Interviewer: The target is a PBS lyase HEAT-like repeat protein from Methanomicrobiales, possibly just one domain of it.

Target sequence: MAAAAALGKSGNPSATAPLIHALSDPHPRVRRECIHALGRLGDSDAVPSLIAAIANADTETRIAGIAALGRIRDPRAIPSLISCLKDSDDRVRTGAADVLGRLGDPRAIGPLETLGSDPFSGVRESADAAIAKIRKRRVSHG

Starting minibinder: SRRSDEAEAAFDALSDDEKVDAIIARLNERYGGGLTPEVNGGKRLDELLPALALIYKRWLESQ

Designer: Every structure and effect here is computed, not measured.

Interviewer: Take V39->F + A51->V. The binder's loop residue V39 has no steady contact, while A51, in helix 3, meets target E33 and C34. Gain or loss?

Designer: A predicted loss. The candidate has no reliable placement on the target. Either larger side chain might crowd the fit.

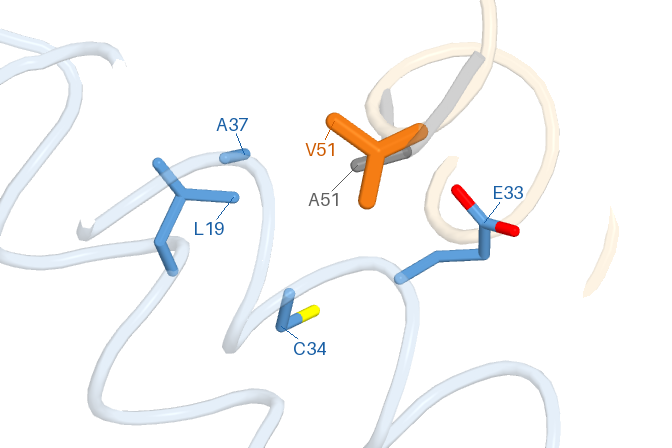
A51->V beside target L19, E33, C34 and A37, with the old side chain gray, the new orange and the target blue. In every panel, a dashed line is a polar contact in that particular model; the text goes by what most predictions agree on, which may be fewer bonds.

Interviewer: Rate K43->L + L52->I. Loop residue K43 grazes target R40, and L52, in helix 3, rests against target L19.

Designer: It hurts, in the prediction. The binding position is uncertain, so contacts can't explain why.

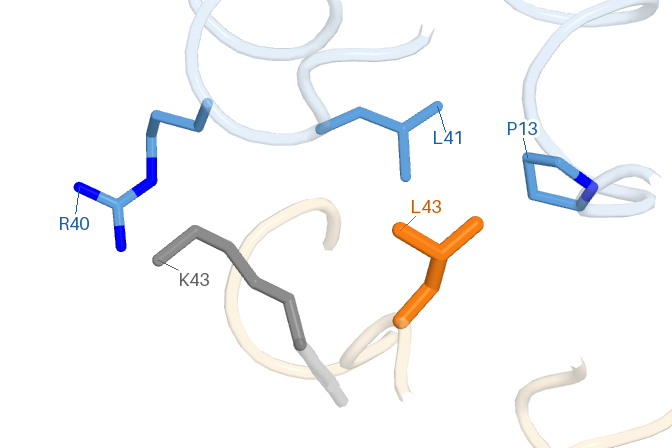
K43->L with target P13, R40 and L41.

Interviewer: Does K43->H + R58->K bind more tightly or loosely? Besides K43's light touch, R58 in helix 3 makes a salt bridge to target D25 and a hydrogen bond to H27.

Designer: More loosely, as modelled, with no dependable pose. Lysine may not bridge both partners as arginine does, though histidine could also be responsible.

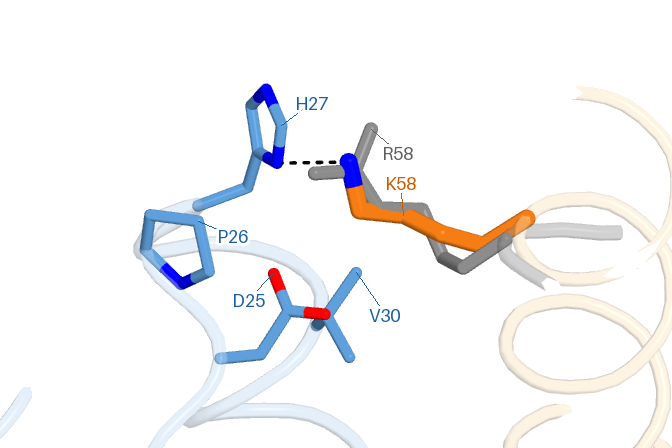
R58->K with target D25, P26, H27 and V30.

Interviewer: Does N40->L + E61->R hold on as well? Loop residue N40 lies against target S14; E61, in helix 3, has no steady partner.

Designer: It's expected to hold less well. Its placement is again too uncertain to explain that, and the starting design remains the current lead.

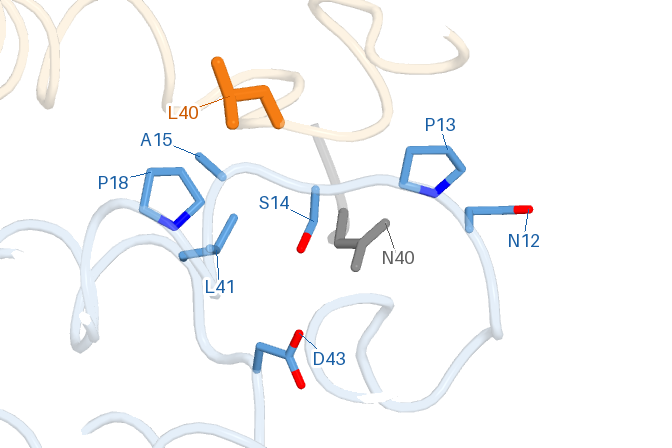
N40->L laid onto the earlier pose, near target P13, S14, A15 and D43.

Interviewer: Is L52->F, at the leucine touching target L19, a gain or a loss?

Designer: A large predicted gain, making it the current lead. The ring spans target A15, P18 and L19, probably filling a nonpolar patch that leucine only partly covered. The binder's loop engages too: V39 meets target A15, and N40 reaches L41 and hydrogen-bonds to T16.

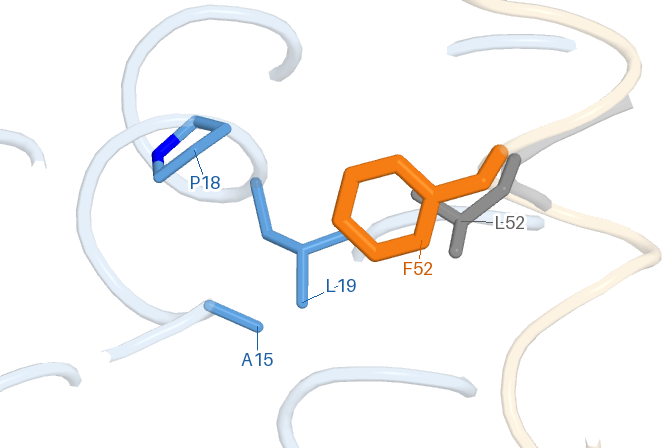
L52->F with target A15, P18 and L19.

Interviewer: Rate N40->L alone. N40 now hydrogen-bonds to target S14, T16 and D43 and the backbone of P13 and A15.

Designer: It's predicted to hurt. Leucine finds no steady contact, and the binder's K43 and L54 lose target L41 and V30, respectively. Asparagine's amide probably secures the loop through bonds a hydrocarbon can't make.

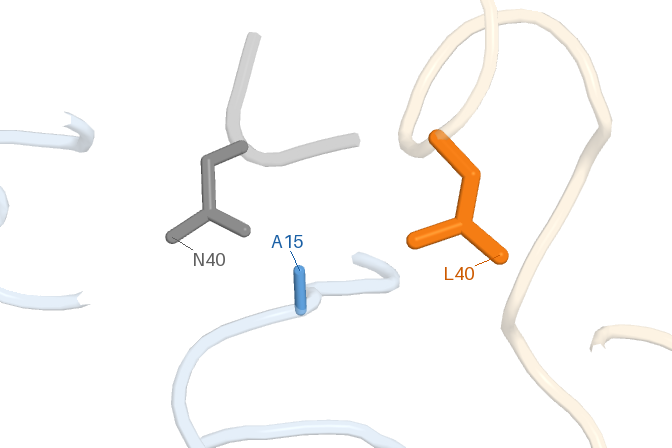
N40->L near target A15, with the old binder laid onto the new pose.

Interviewer: Tighter or looser with R30->K + K43->R? R30, in helix 2, has no steady contact, and K43 leans on target L41.

Designer: Tighter, by prediction, and both changes stay. K30 just brushes target H21. R43 keeps target L41 and adds a hydrogen bond to the backbone of R40. Arginine's reach may help, but the two changes aren't separated.

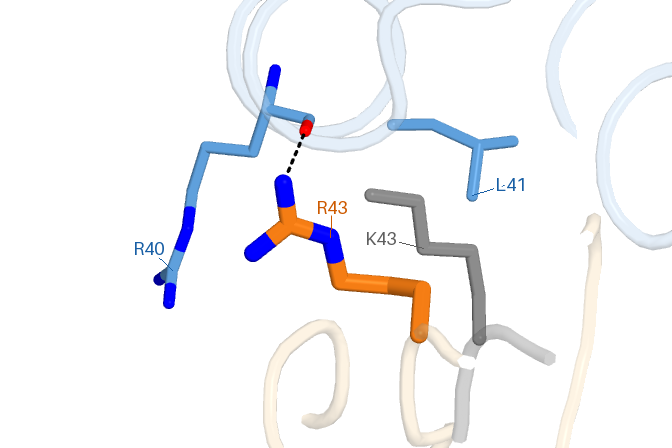
K43->R with target R40 and L41.

Interviewer: Does the hold survive L35->Y? That loop leucine touches target S14.

Designer: Yes, and the computed hold improves, so this becomes the current lead. Tyrosine covers target P13 and S14 and hydrogen-bonds to the S14 backbone, while the binder's G41 gains a backbone bond to target N12. A ring with a polar tip seems to suit this target loop.

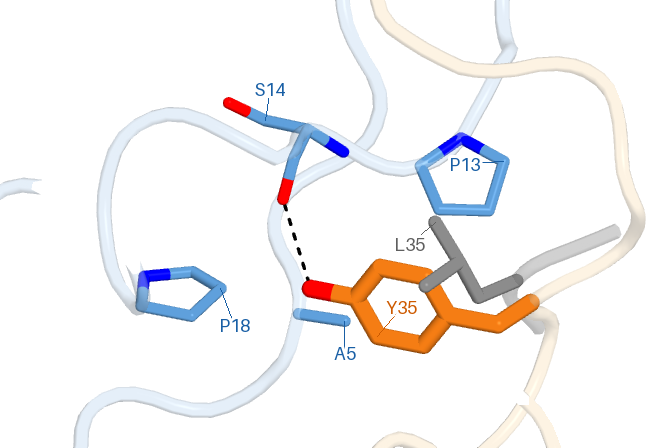
L35->Y near target A5, P13, S14 and P18, with the old binder laid onto the new pose.

Interviewer: E61->R alone, where the glutamate has no steady contact: gain or loss?

Designer: A wash in the prediction, so it isn't kept. Arginine finds no partner either, presumably being too far away. The bond from the binder's G41 to target N12 disappears without evident cost.

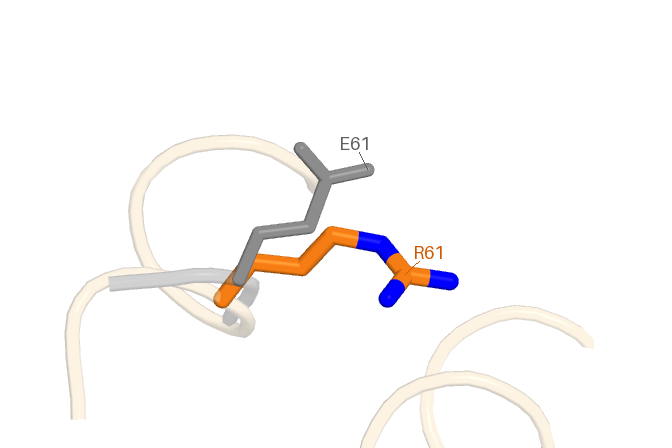
E61->R, with no target residue close enough to draw.

Interviewer: Rate N40->L + L48->V. N40 bonds to target P13, A15 and T16; L48, in helix 3, touches target A37 and L41.

Designer: Neutral, as computed, and the current lead stands. Valine keeps both contacts, while leucine only skims target A15 and L41. The pose shifts: the binder's V39 moves to target P13 and S14, and R44 replaces R43 in bonding to target R40's backbone. That may offset the lost asparagine bonds.

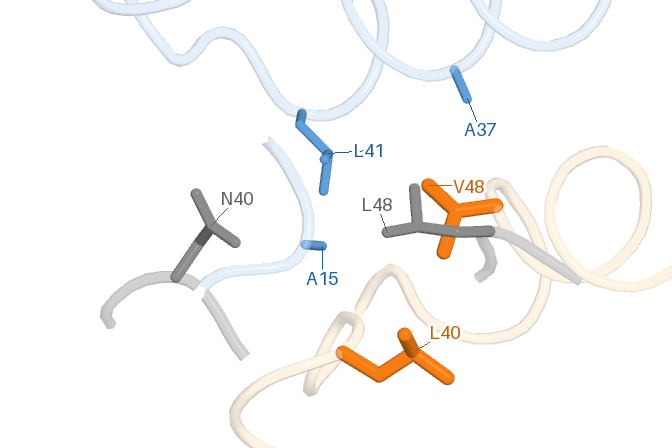
N40->L + L48->V near target A15, A37 and L41, with the old binder laid onto the new pose.

Interviewer: Tighter or looser with Y35->F + A51->L? Y35 bonds to target S14's backbone, and A51 sits against target E33 and C34.

Designer: Far looser, the prediction says, with no trustworthy pose. Phenylalanine lacks the hydroxyl, and leucine may be too big. Both candidates enlarging A51 fare worse, though each carries a second change.

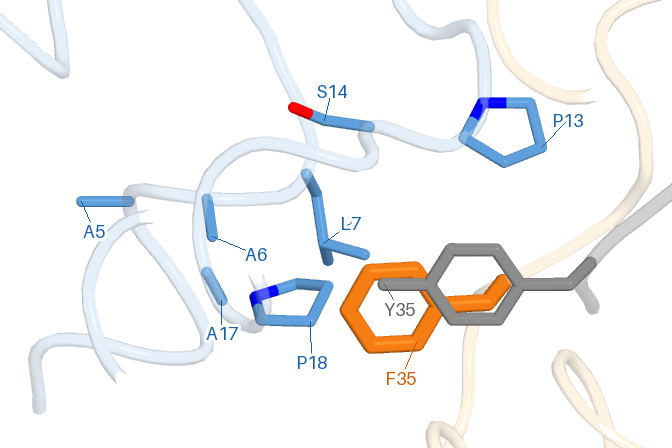
Y35->F near target P13, S14, A17 and P18.

Interviewer: Does E38->F + F52->W hold on as well? Loop residue E38 touches target N12, and F52 covers target A15, P18 and L19.

Designer: No, the modelled hold is much weaker. Tryptophan meets the same residues, and F38 only grazes target N12 and P13. The binder's Y35 stops resting on target S14, and G41 loses its bond to N12. Either bulky ring might displace the binder's loop.

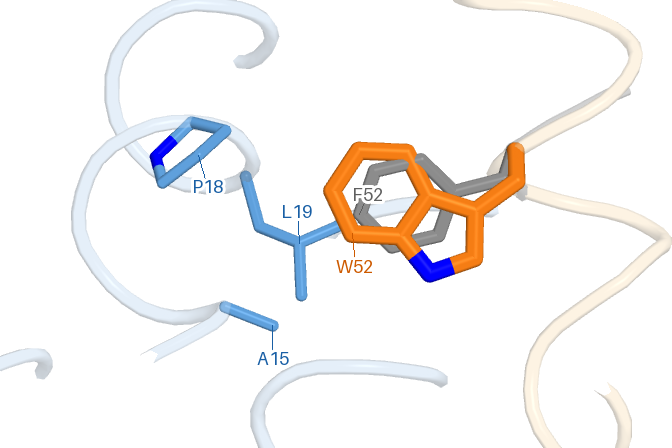
F52->W with target A15, P18 and L19.

Interviewer: Gain or loss for N40->F, replacing the asparagine bonded to target P13, A15 and T16?

Designer: A loss, as predicted. The ring makes no steady contact, and the binder's G41 and R43 lose their bonds to target N12 and R40. Removing the amide seems to unsettle its neighbours.

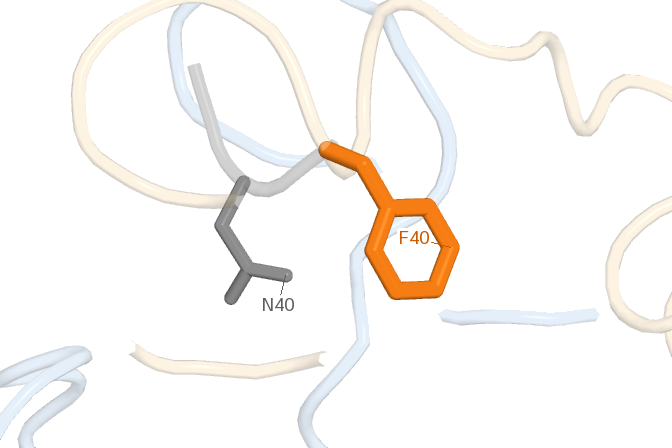
N40->F with the old binder laid onto the new pose and no target residue close enough to draw.

Interviewer: Rate L48->V + I55->M. L48 touches target A37 and L41; I55, also in helix 3, touches target L19, A22 and C34.

Designer: It helps the predicted binding and becomes the current lead. Both positions keep their contacts, with valine adding target R40 and methionine adding P18. The binder's R43 also bonds to target L41's backbone. Flexible methionine may fit better between the target's helices, but neither change is tried alone.

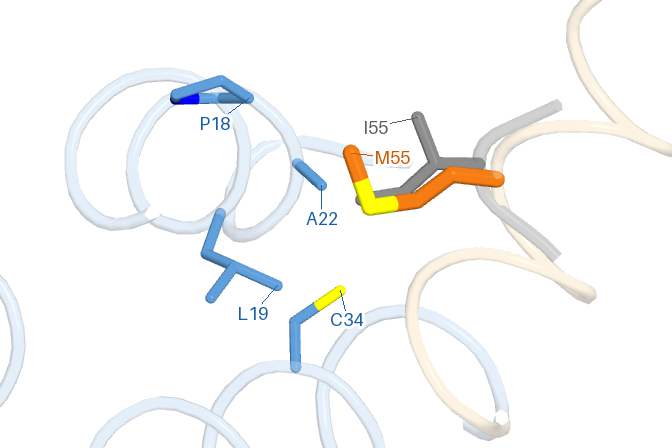
I55->M with target P18, L19, A22 and C34.

Interviewer: Tighter or looser with N40->R + F52->L? N40 bonds to target P13, A15, T16 and D43, and F52 spans target A15, P18 and L19.

Designer: Much looser, by computation. Arginine keeps the P13 backbone bond and forms salt bridges to target D43 and D45, but loses the A15 and T16 bonds. Leucine scarcely reaches target L19. Given the earlier gain from F52, losing the ring probably contributes.

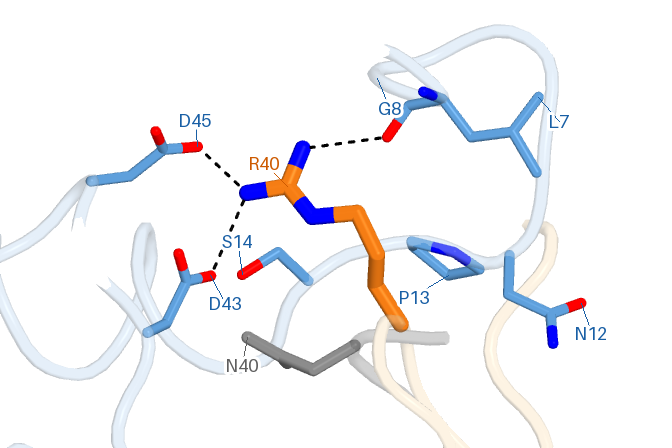
N40->R with target P13, S14, D43 and D45.

Interviewer: Does N40->H, at that same hydrogen-bonding asparagine, hold on as well?

Designer: It's expected to hold less well. Histidine merely rests against target D43. The binder's Y35 loses its bond to target S14, and F52 loses target P18. Polarity alone seems insufficient; asparagine's size and geometry probably matter.

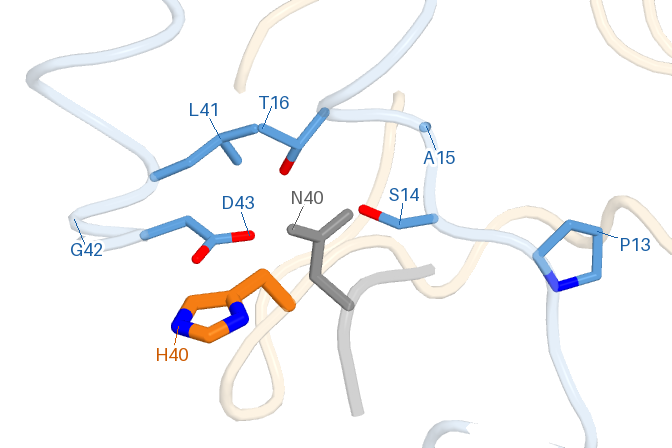
N40->H with target P13, A15, T16 and D43.

Interviewer: Which design comes out best?

Designer: The one carrying R30->K + L35->Y + K43->R + L48->V + L52->F + I55->M. It is predicted to bind far better than the start, with a confidently modelled interface.

Final sequence: SRRSDEAEAAFDALSDDEKVDAIIARLNEKYGGGYTPEVNGGRRLDEVLPAFALMYKRWLESQ

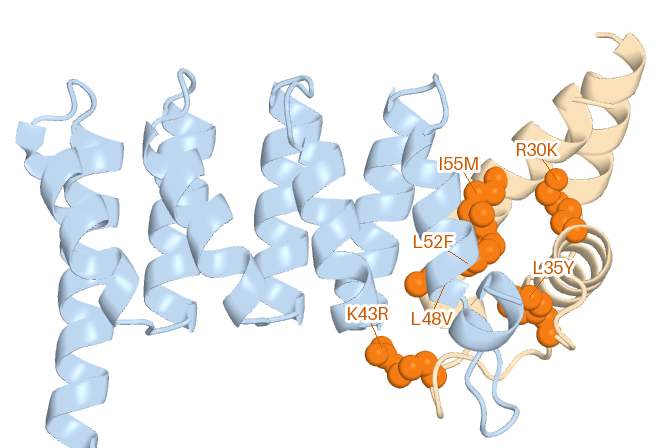
The final complex, with the target pale blue, the binder pale orange and the changed side chains as orange spheres.

Interviewer: What does this target want from a binder?

Designer: The predictions favor a nonpolar face on helix 3. Phenylalanine at 52 covers target A15, P18 and L19, with methionine at 55 beside it, valine at 48 against target A37 and L41, and alanine at 51 against target E33 and C34. The binder's L27 and Y31 also cover target P18, and R58 pairs with target D25 and H27.

In the binder's loop, they favor hydrogen bonders, especially to the target's backbone: tyrosine at 35, asparagine at 40 and arginine at 43. They argue against leucine, phenylalanine or histidine at 40, although a shifted pose tolerates leucine alongside V48. More tentatively, since those changes come in pairs, avoid enlarging A51, replacing F52 or R58, or removing Y35's hydroxyl.